# Nanobody mutations against a Cytophagales proteic killer suppression protein

A lone tryptophan, set among the leucines of a helix, marked the site on the target, the proteic killer suppression protein from Cytophagales.

Target sequence: MIVSIRHSELKSLFEKGTARGLSRELKDSLLLWLSVIHAAKEPRDLSIAQVSVLEESSDSYRLTVHGVGTFSFRFVKGEIQELNYRQDQK

Starting nanobody (VHH): ELQLVESGGGLVQAGGSLTVSCAASGRTISNDVMGWSRQAPGKERELVAVISSGGRAVYADTVKGRFTISRDNAKNTLYLQMNSLKPEDTAMYYCAAISPGNYGGIYWGQGTQVTVSG

Predicted starting complex, target first:
Amino acid sequence: MIVSIRHSELKSLFEKGTARGLSRELKDSLLLWLSVIHAAKEPRDLSIAQVSVLEESSDSYRLTVHGVGTFSFRFVKGEIQELNYRQDQK
Amino acid sequence: ELQLVESGGGLVQAGGSLTVSCAASGRTISNDVMGWSRQAPGKERELVAVISSGGRAVYADTVKGRFTISRDNAKNTLYLQMNSLKPEDTAMYYCAAISPGNYGGIYWGQGTQVTVSG
């Protein structure tokens, strides 16, 4: 369950369902992945096709979604903390 | 208040097909992200498929290519078409509505049992 978000546009999407300055396709993708992440009880719940989940340390994770970007967060006792996002770039 | 009711579960032979449905009432689900999860005996619940309000679907690796999630907003109903069923697909299947906004906005149905023999 997501309890805190560091990325401002992602926070607006999660809280209000809208964000300015994002294409419709990216917004739809982000809303989908926010919903998946919010429903997760443990890190393996994020092992859905077209994604890579990497544990960088005991509580820190990086979720790479091809064509969308990379999410980073802490996952502690069912809580997803300090959720951040970086759109794909070279 | 949103209520979700699954139906269409039953006994089916391995290799067979089955469609389960999730009827929503209380409000429209056309703007929600919808999903199916399942829980097999002795295992934890796992996410099977998710579909966005715009119709984009994502699947667990274990069902990709065999299962299809779809929605019919006119009927306020979510579907899961399951093909090439295996005994490992035996589980209680739960519908979920996932709304962006306030933390914890997830609604669940009561589940429908799918049993695959053979």
């Amino acid at each position: 369950m997501i309890v805190s978000i560091r990325h401002s546009e992602l926070k607006s999407l999660f809280e209000k369902g809208t964000a300015r300055g994002l294409s419709r396709e990216l917004k739809d993708s982000l809303l989908l992945w926010l919903s998946v992440i919010h429903a997760a009880k443990e890190p393996r719940d994020l092992s859905i096709a077209q994604v890579s989940v990497l544990e960088e340390s005991s509580d820190s994770y990086r979720l790479t979604v091809h064509g969308v970007g990379t999410f980073s967060f802490r996952f502690v006792k069912g809580e997803i903390q300090e959720l951040n996002y970086r759109q794909d770039q070279k | 208040e949103l209520q979700l009711v699954e139906s269409g579960g039953g006994l089916v032979q391995a290799g067979g097909s089955l469609t389960v449905s999730c009827a929503a009432s209380g409000r429209t689900i056309s703007n929600d992200v919808m999903g199916w999860s399942r829980q097999a005996p002795g295992k934890e619940r796992e996410l099977v498929a998710v579909i966005s309000s715009g119709g984009r679907a994502v699947y667990a690796d274990t069902v990709k290519g065999r299962f299809t999630i779809s929605r019919d907003n006119a009927k306020n109903t979510l579907y899961l078409q399951m093909n090439s069923l295996k005994p490992e697909d035996t589980a209680m299947y739960y519908c979920a509505a996932i709304s962006p906004g306030n933390y914890g906005g997830i609604y669940w149905g009561q589940g429908t049992q799918v049993t695959v023999s053979g």

All structures and effects on binding were computed from predictions of the interface, not measured. Each mutant was made from, and compared with, the best design so far, called the template. Numbering is sequential along each chain and follows no antibody scheme. Residues belong to the nanobody unless marked as the target's.

## D32N/V33T/G101Y

D32N/V33T/G101Y ranked higher than the starting design, which could not be placed reliably on the target. In CDR1, T33 packed against target S35 and hydrogen-bonded to it, while N32 made no lasting contact. In CDR3, Y101 lay against target K16 and G17. Threonine adds a hydroxyl to a valine-like shape and tyrosine adds a broad ring, so either could have helped. This mutant became the template.

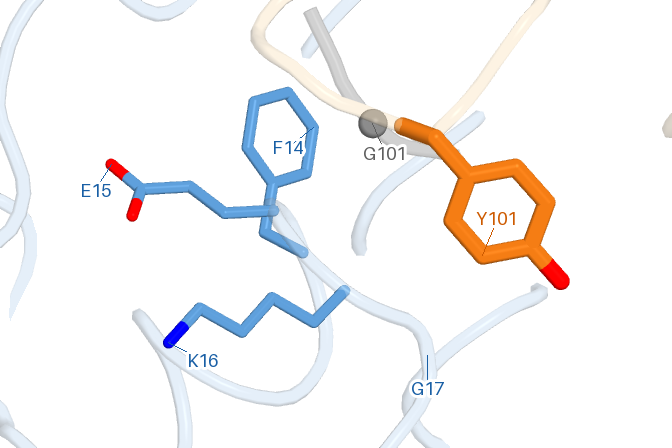
G101Y beside target K16 and G17, with the old residue gray, the new one orange and target residues blue. Dashes in these pictures mark polar contacts in a single prediction; the discussion ignores those that don't recur across predictions.

## R56G/N102Q

Predicted binding was reduced by R56G/N102Q. In the template, R56 of CDR2 rested on target L32, whereas N102 of CDR3 only grazed target F14 and E15. The mutant had no dependable pose, perhaps because glycine took away the methylene groups that had covered the leucine.

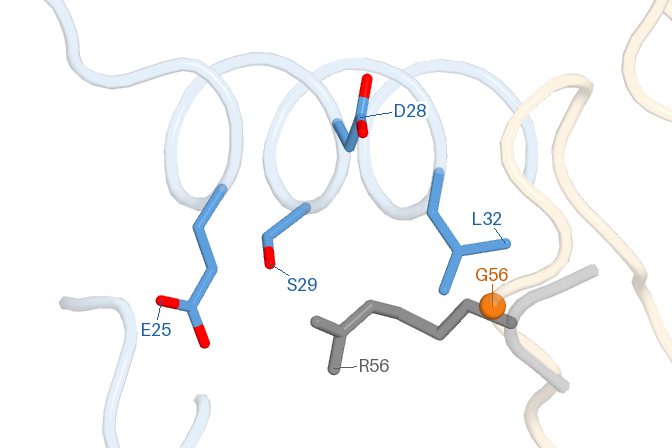
R56G near target D28, S29 and L32.

## T33Y/V58M

With T33Y/V58M, predicted affinity fell sharply. T33 had hydrogen-bonded to target S35, and V58 of CDR2 had sat on a hydrophobic patch formed by target L32, W33 and I48. Both replacements were larger and may have crowded these contacts, though the mutant's placement was too uncertain to tell.

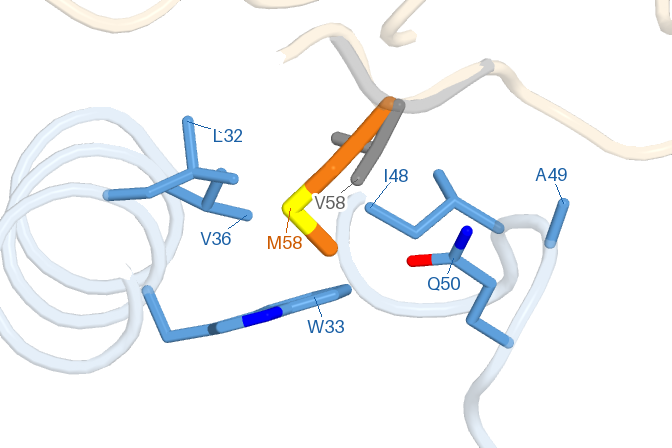
V58M with target L32, W33 and I48.

## T33I/Y103L

The T33I/Y103L mutant ranked lower and lacked a reliable pose. Isoleucine kept threonine's branching but had no hydroxyl to offer target S35. In CDR3, Y103 had spread over target I2, V3, I5, F14 and E15 and hydrogen-bonded to that glutamate, a combination the smaller, nonpolar leucine probably could not match.

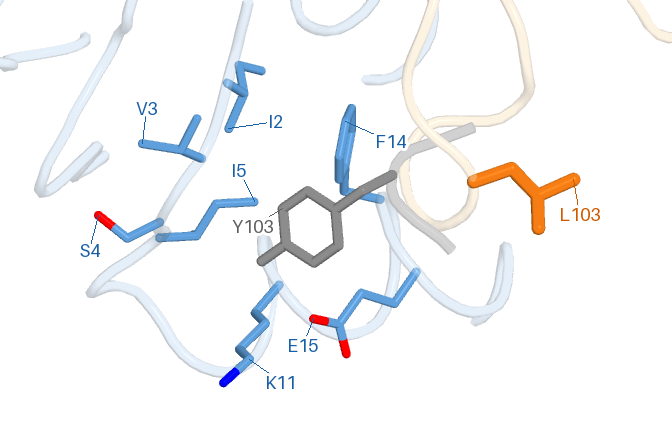
Y103L near target I2, V3, I5, F14 and E15.

## V58I/P100E

V58I/P100E was predicted to impair binding, and no clear pose emerged. Isoleucine added bulk where V58 had met target L32, W33 and I48. P100 of CDR3 had only brushed target F14, E15, L31 and S35, but glutamate may have loosened the loop or brought an unwelcome charge near those residues.

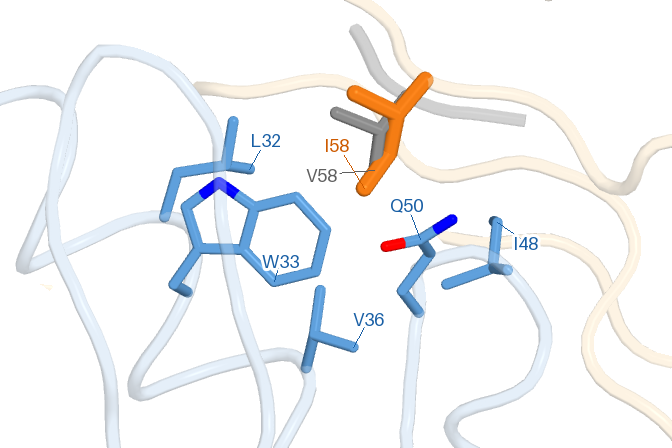
V58I beside target L32, W33 and I48.

## Y59F/I98A/Y103L

The modelled interaction of the Y59F/I98A/Y103L mutant was weaker, and its geometry uncertain. Y59 of CDR2 had formed a backbone hydrogen bond with target A49, which phenylalanine could in principle keep. Likelier costs lay in CDR3, where alanine cut back the side chain touching target S35 and leucine replaced the ring lying on target F14 and E15.

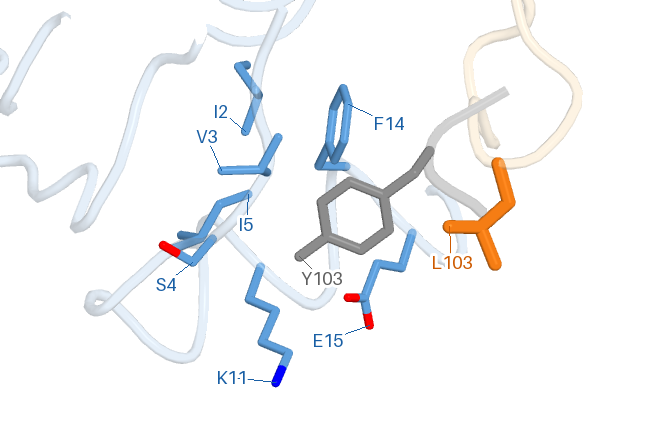
Y103L with target I5, F14 and E15.

## R56T/I98V/Y103E

R56T/I98V/Y103E ranked lower and could not be positioned with confidence. It shortened the side chains that had reached target L32 from position 56 and target S35 from position 98. It also put an acid where Y103 had hydrogen-bonded to target E15, so repulsion may have added to lost packing.

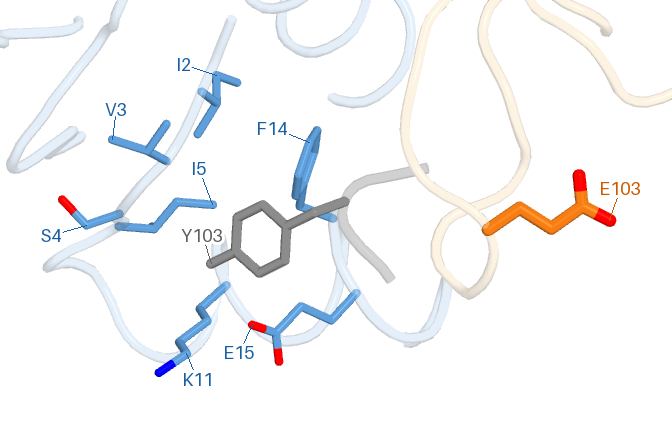
Y103E near target K11, F14 and E15.

## S53G/R56I

With S53G/R56I, predicted affinity rose greatly. R56 had lain on target L32, but I56 packed against target D28 and S29. G53 lightly touched target D28, where serine had made no steady contact. Around them, S52 and the G54 backbone gained hydrogen bonds to target D28, and T33 reached target L32.

Framework R45 lost its contact with the like-charged target K41, and Y59 lost its backbone bond to target A49. A flexible glycine and a shorter side chain at 56 plausibly let CDR2 settle around the aspartate, although their shares could not be separated. Both were carried forward in the new template.

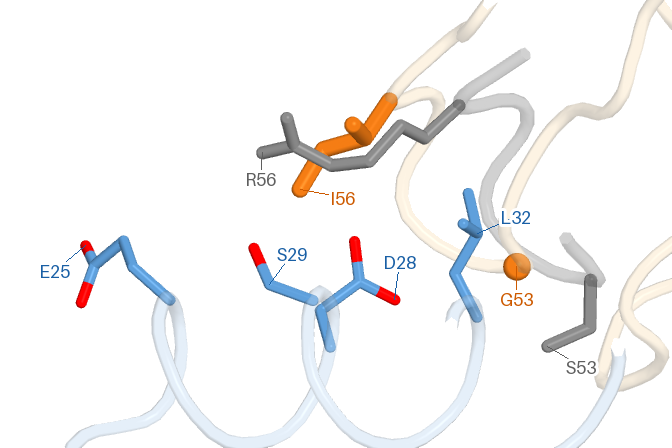
S53G and R56I with target D28, S29 and L32.

## G55K/I98Q

G55K/I98Q strongly reduced predicted binding and left no trustworthy pose. G55 had skimmed target D28, and I98 had packed against target S35 and A39. Although lysine could complement the aspartate's charge, the CDR2 turn may have needed glycine's flexibility, or polar glutamine may have suited the alanine poorly.

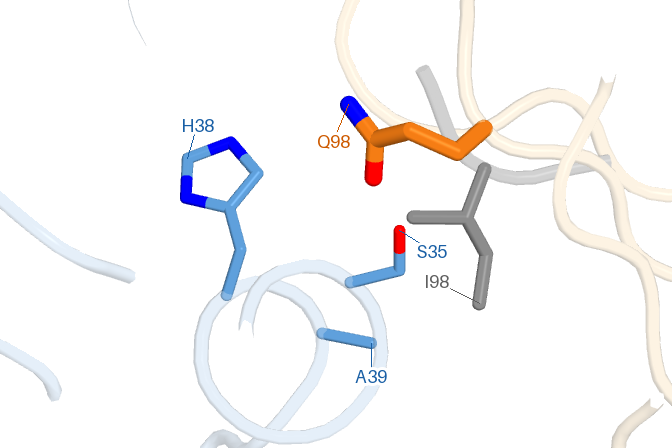
I98Q beside target S35, H38 and A39.

## P100E/Y101G/Y103L

The CDR3 mutant P100E/Y101G/Y103L ranked far lower, with its position unresolved. In this template P100 rested on target L31 and Y101 on target K16 and G17, while Y103 now only grazed target E15. Removing the proline ring and both aromatic rings probably cost loop rigidity as well as packing.

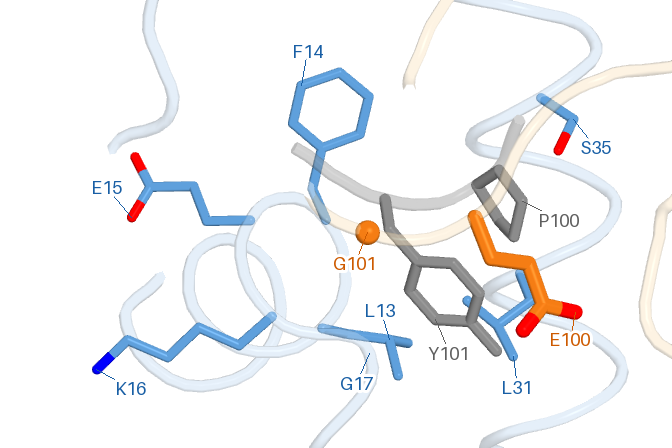
P100E and Y101G near target K16, G17 and L31.

## I98M/I106T

I98M/I106T improved predicted binding. M98 packed against target S35 and A39, as isoleucine had, while T106 in CDR3 kept only a trace of the contact between I106 and target A39. Unbranched methionine may have fitted the helix surface more comfortably, but the contacts did not explain the gain. This mutant became the template.

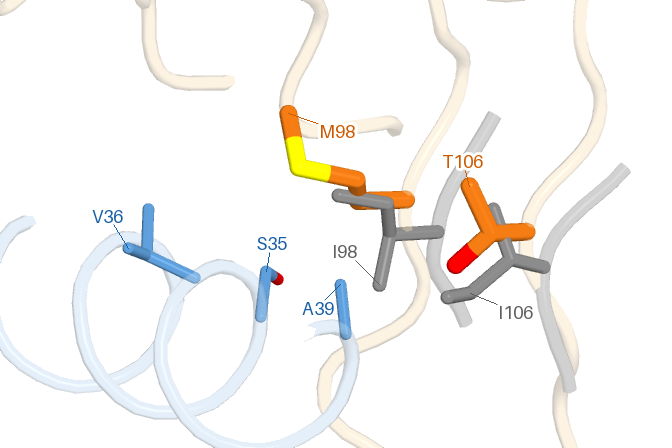
I98M and I106T with target S35, V36 and A39.

## T33L/S52T

T33L/S52T made the modelled interaction much weaker, and no reliable pose remained. T33 and S52 had both touched target L32 while hydrogen-bonding to target S35 and D28, respectively. Leucine had no hydroxyl to offer, and threonine at 52 kept one but added a methyl group that may not have fitted.

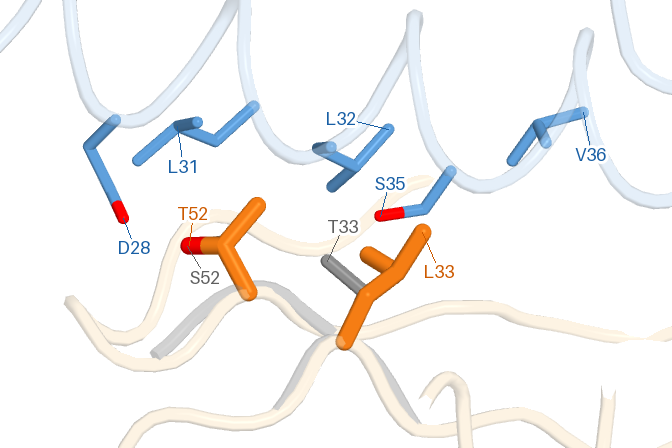
T33L and S52T near target D28, L32 and S35.

## G53S/M98I/P100E

G53S/M98I/P100E ranked far lower. The nanobody shifted, and none of the new residues held a steady contact, whereas G53 had brushed target D28, M98 had met target S35 and A39, and P100 target L31 and S35. The S52 bond to target D28 also went, as did the packing of T33 on target L32 and framework L47 on target V36. The disturbance thus reached well beyond the mutated positions.

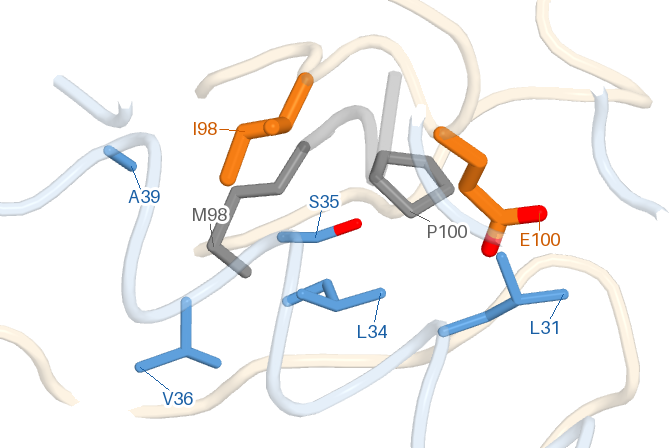
M98I and P100E beside target L31, S35 and A39.

## G54F/M98Y

For G54F/M98Y, predicted affinity fell. F54 kept the backbone bond to target D28 and added packing on target R24 and D28. Y98 still met target S35 and A39, and Y103 gained packing and a backbone hydrogen bond with target H38. However, T33 lost its bond to target S35, P100 left target L31, and framework E44 left target R44. These losses apparently outweighed the new contacts.

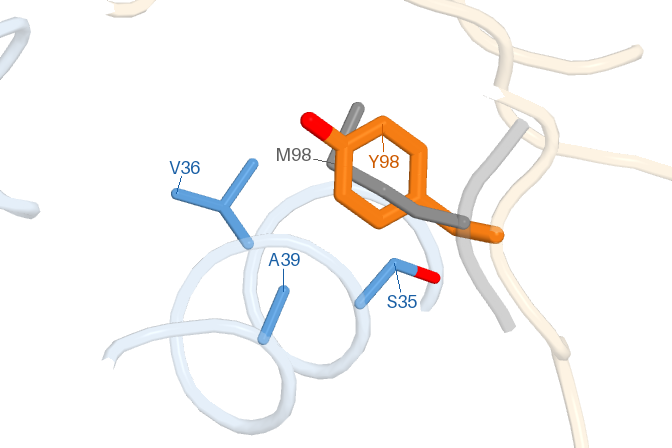
M98Y with target S35, V36 and A39.

## T33I/G53S/P100E

T33I/G53S/P100E was predicted to impair binding severely and gave no credible pose. It removed the hydroxyl facing target S35, restored a side chain near target D28, and put a charge where proline had touched target L31 and S35. Any of these could have contributed.

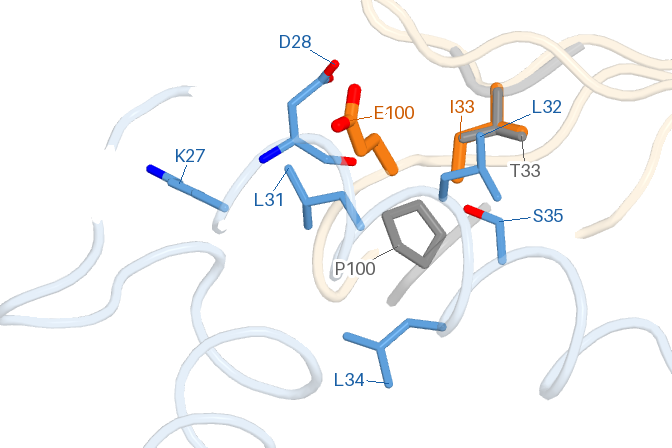
T33I and P100E near target L31, L32 and S35.

## V50M/P100M

Under V50M/P100M, the modelled interaction became far weaker. V50 of CDR2 had contacted target L32, V36 and I48, but M50 met target S35 and V36. Position 100 moved from target L31 and S35 to target F14 and L34. T33 lost its bond to target S35, and L47 lost target I48.

Gains elsewhere did not compensate, including a salt bridge from E44 to target K41 and a G53 backbone bond to target D28. The long methionines probably upset a fit that suited compact side chains.

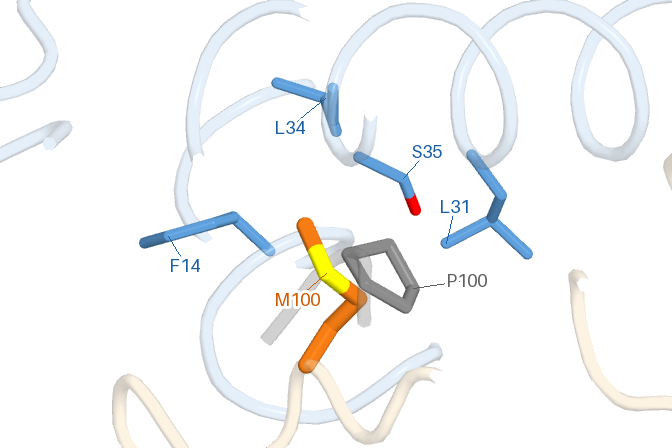
P100M with target F14, L31, L34 and S35.

## S52T/P100E

S52T/P100E ranked much lower and could not be placed reliably. S52 had hydrogen-bonded to target D28 and touched target L32, while P100 had lain on target L31 and S35. Extra branching beside the aspartate, a carboxylate beside a leucine, or both may have been responsible.

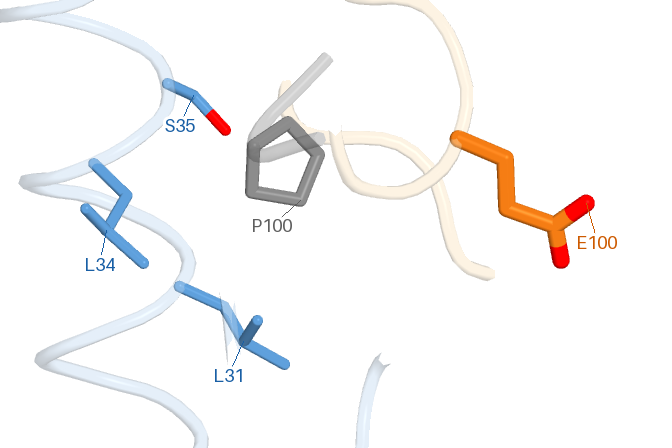
P100E beside target L31, L34 and S35.

## A57T/M98I/G105N

With A57T/M98I/G105N, predicted binding was reduced. Positions 57 in CDR2 and 105 in CDR3 made no steady contact before or after. I98 retained target S35 but not A39, and P100 slipped off target L31. This was consistent with a preference for methionine at 98, although the other mutations could have altered loop shape.

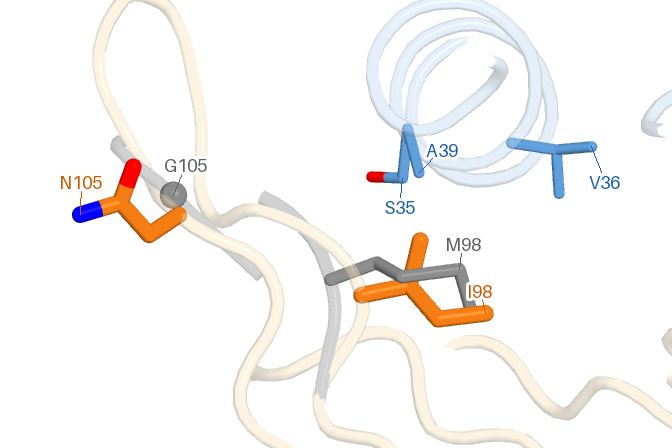
M98I and G105N near target S35, V36 and A39.

## T33I/I56R

T33I/I56R caused a steep fall in predicted affinity, leaving the pose in doubt. T33 had touched target L32 and hydrogen-bonded to target S35, and I56 had rested on target D28 and S29. Arginine had been compatible with an earlier template's pose, so the missing hydroxyl was a plausible cause, though lost isoleucine packing could also have mattered.

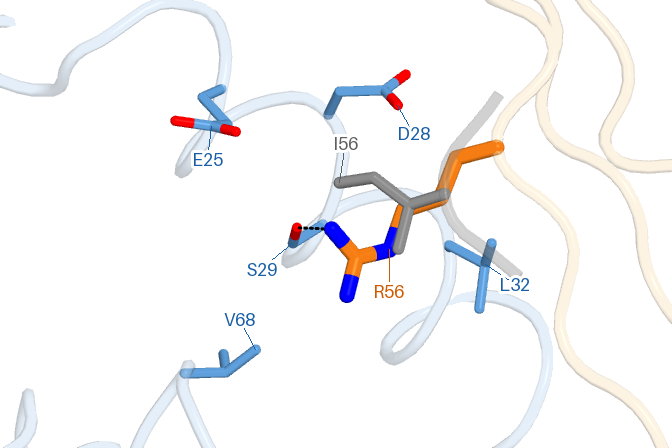
I56R with target E25, D28, S29 and L32.

## D32N/V33T/S53G/R56I/I98M/G101Y/I106T

The best design was the template reached with I98M/I106T. It carried these seven mutations, ranked far higher than the start and had a confidently predicted interface.

Final sequence: ELQLVESGGGLVQAGGSLTVSCAASGRTISNNTMGWSRQAPGKERELVAVISGGGIAVYADTVKGRFTISRDNAKNTLYLQMNSLKPEDTAMYYCAAMSPYNYGGTYWGQGTQVTVSG

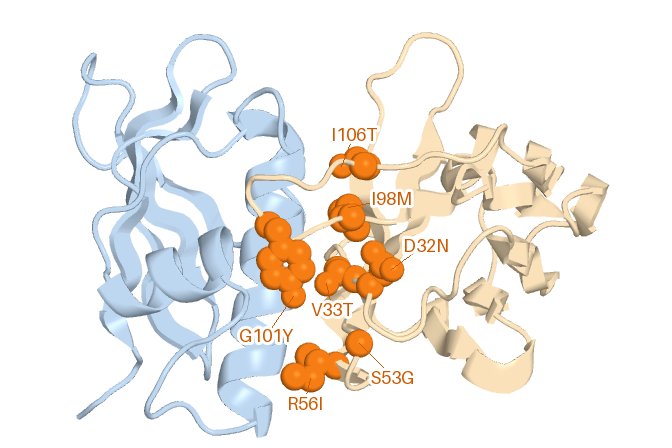
The whole final complex, with the target pale blue, the nanobody pale orange and side chains that differ from the start as orange spheres.

## What the predictions favored

The predictions favored compact hydrophobic side chains, L47, V50 and V58, over the patch formed by target L32, W33, V36 and I48. Small polar groups flanked it: T33 hydrogen-bonded to target S35, and S52 and the G54 backbone to target D28, with glycine at 53 and isoleucine at 56 alongside.

In CDR3, they favored flexible, nonpolar M98 against target S35 and A39, and rigid P100 against target L31 and S35. Aromatic Y101 touched target G17 and made a backbone hydrogen bond to target H38, while N102 paired with the backbone of target F14.

Every mutant combined several mutations, so preferences at single positions remained inferences. With that limit, the predictions argued against larger residues at 33, 50, 52 and 58, against replacing the glycines at 53 to 55, and against giving up M98, P100 or Y103, even though Y103 ended with no firm contact. Every mutant that replaced T33 or put glutamate at 100 ranked lower.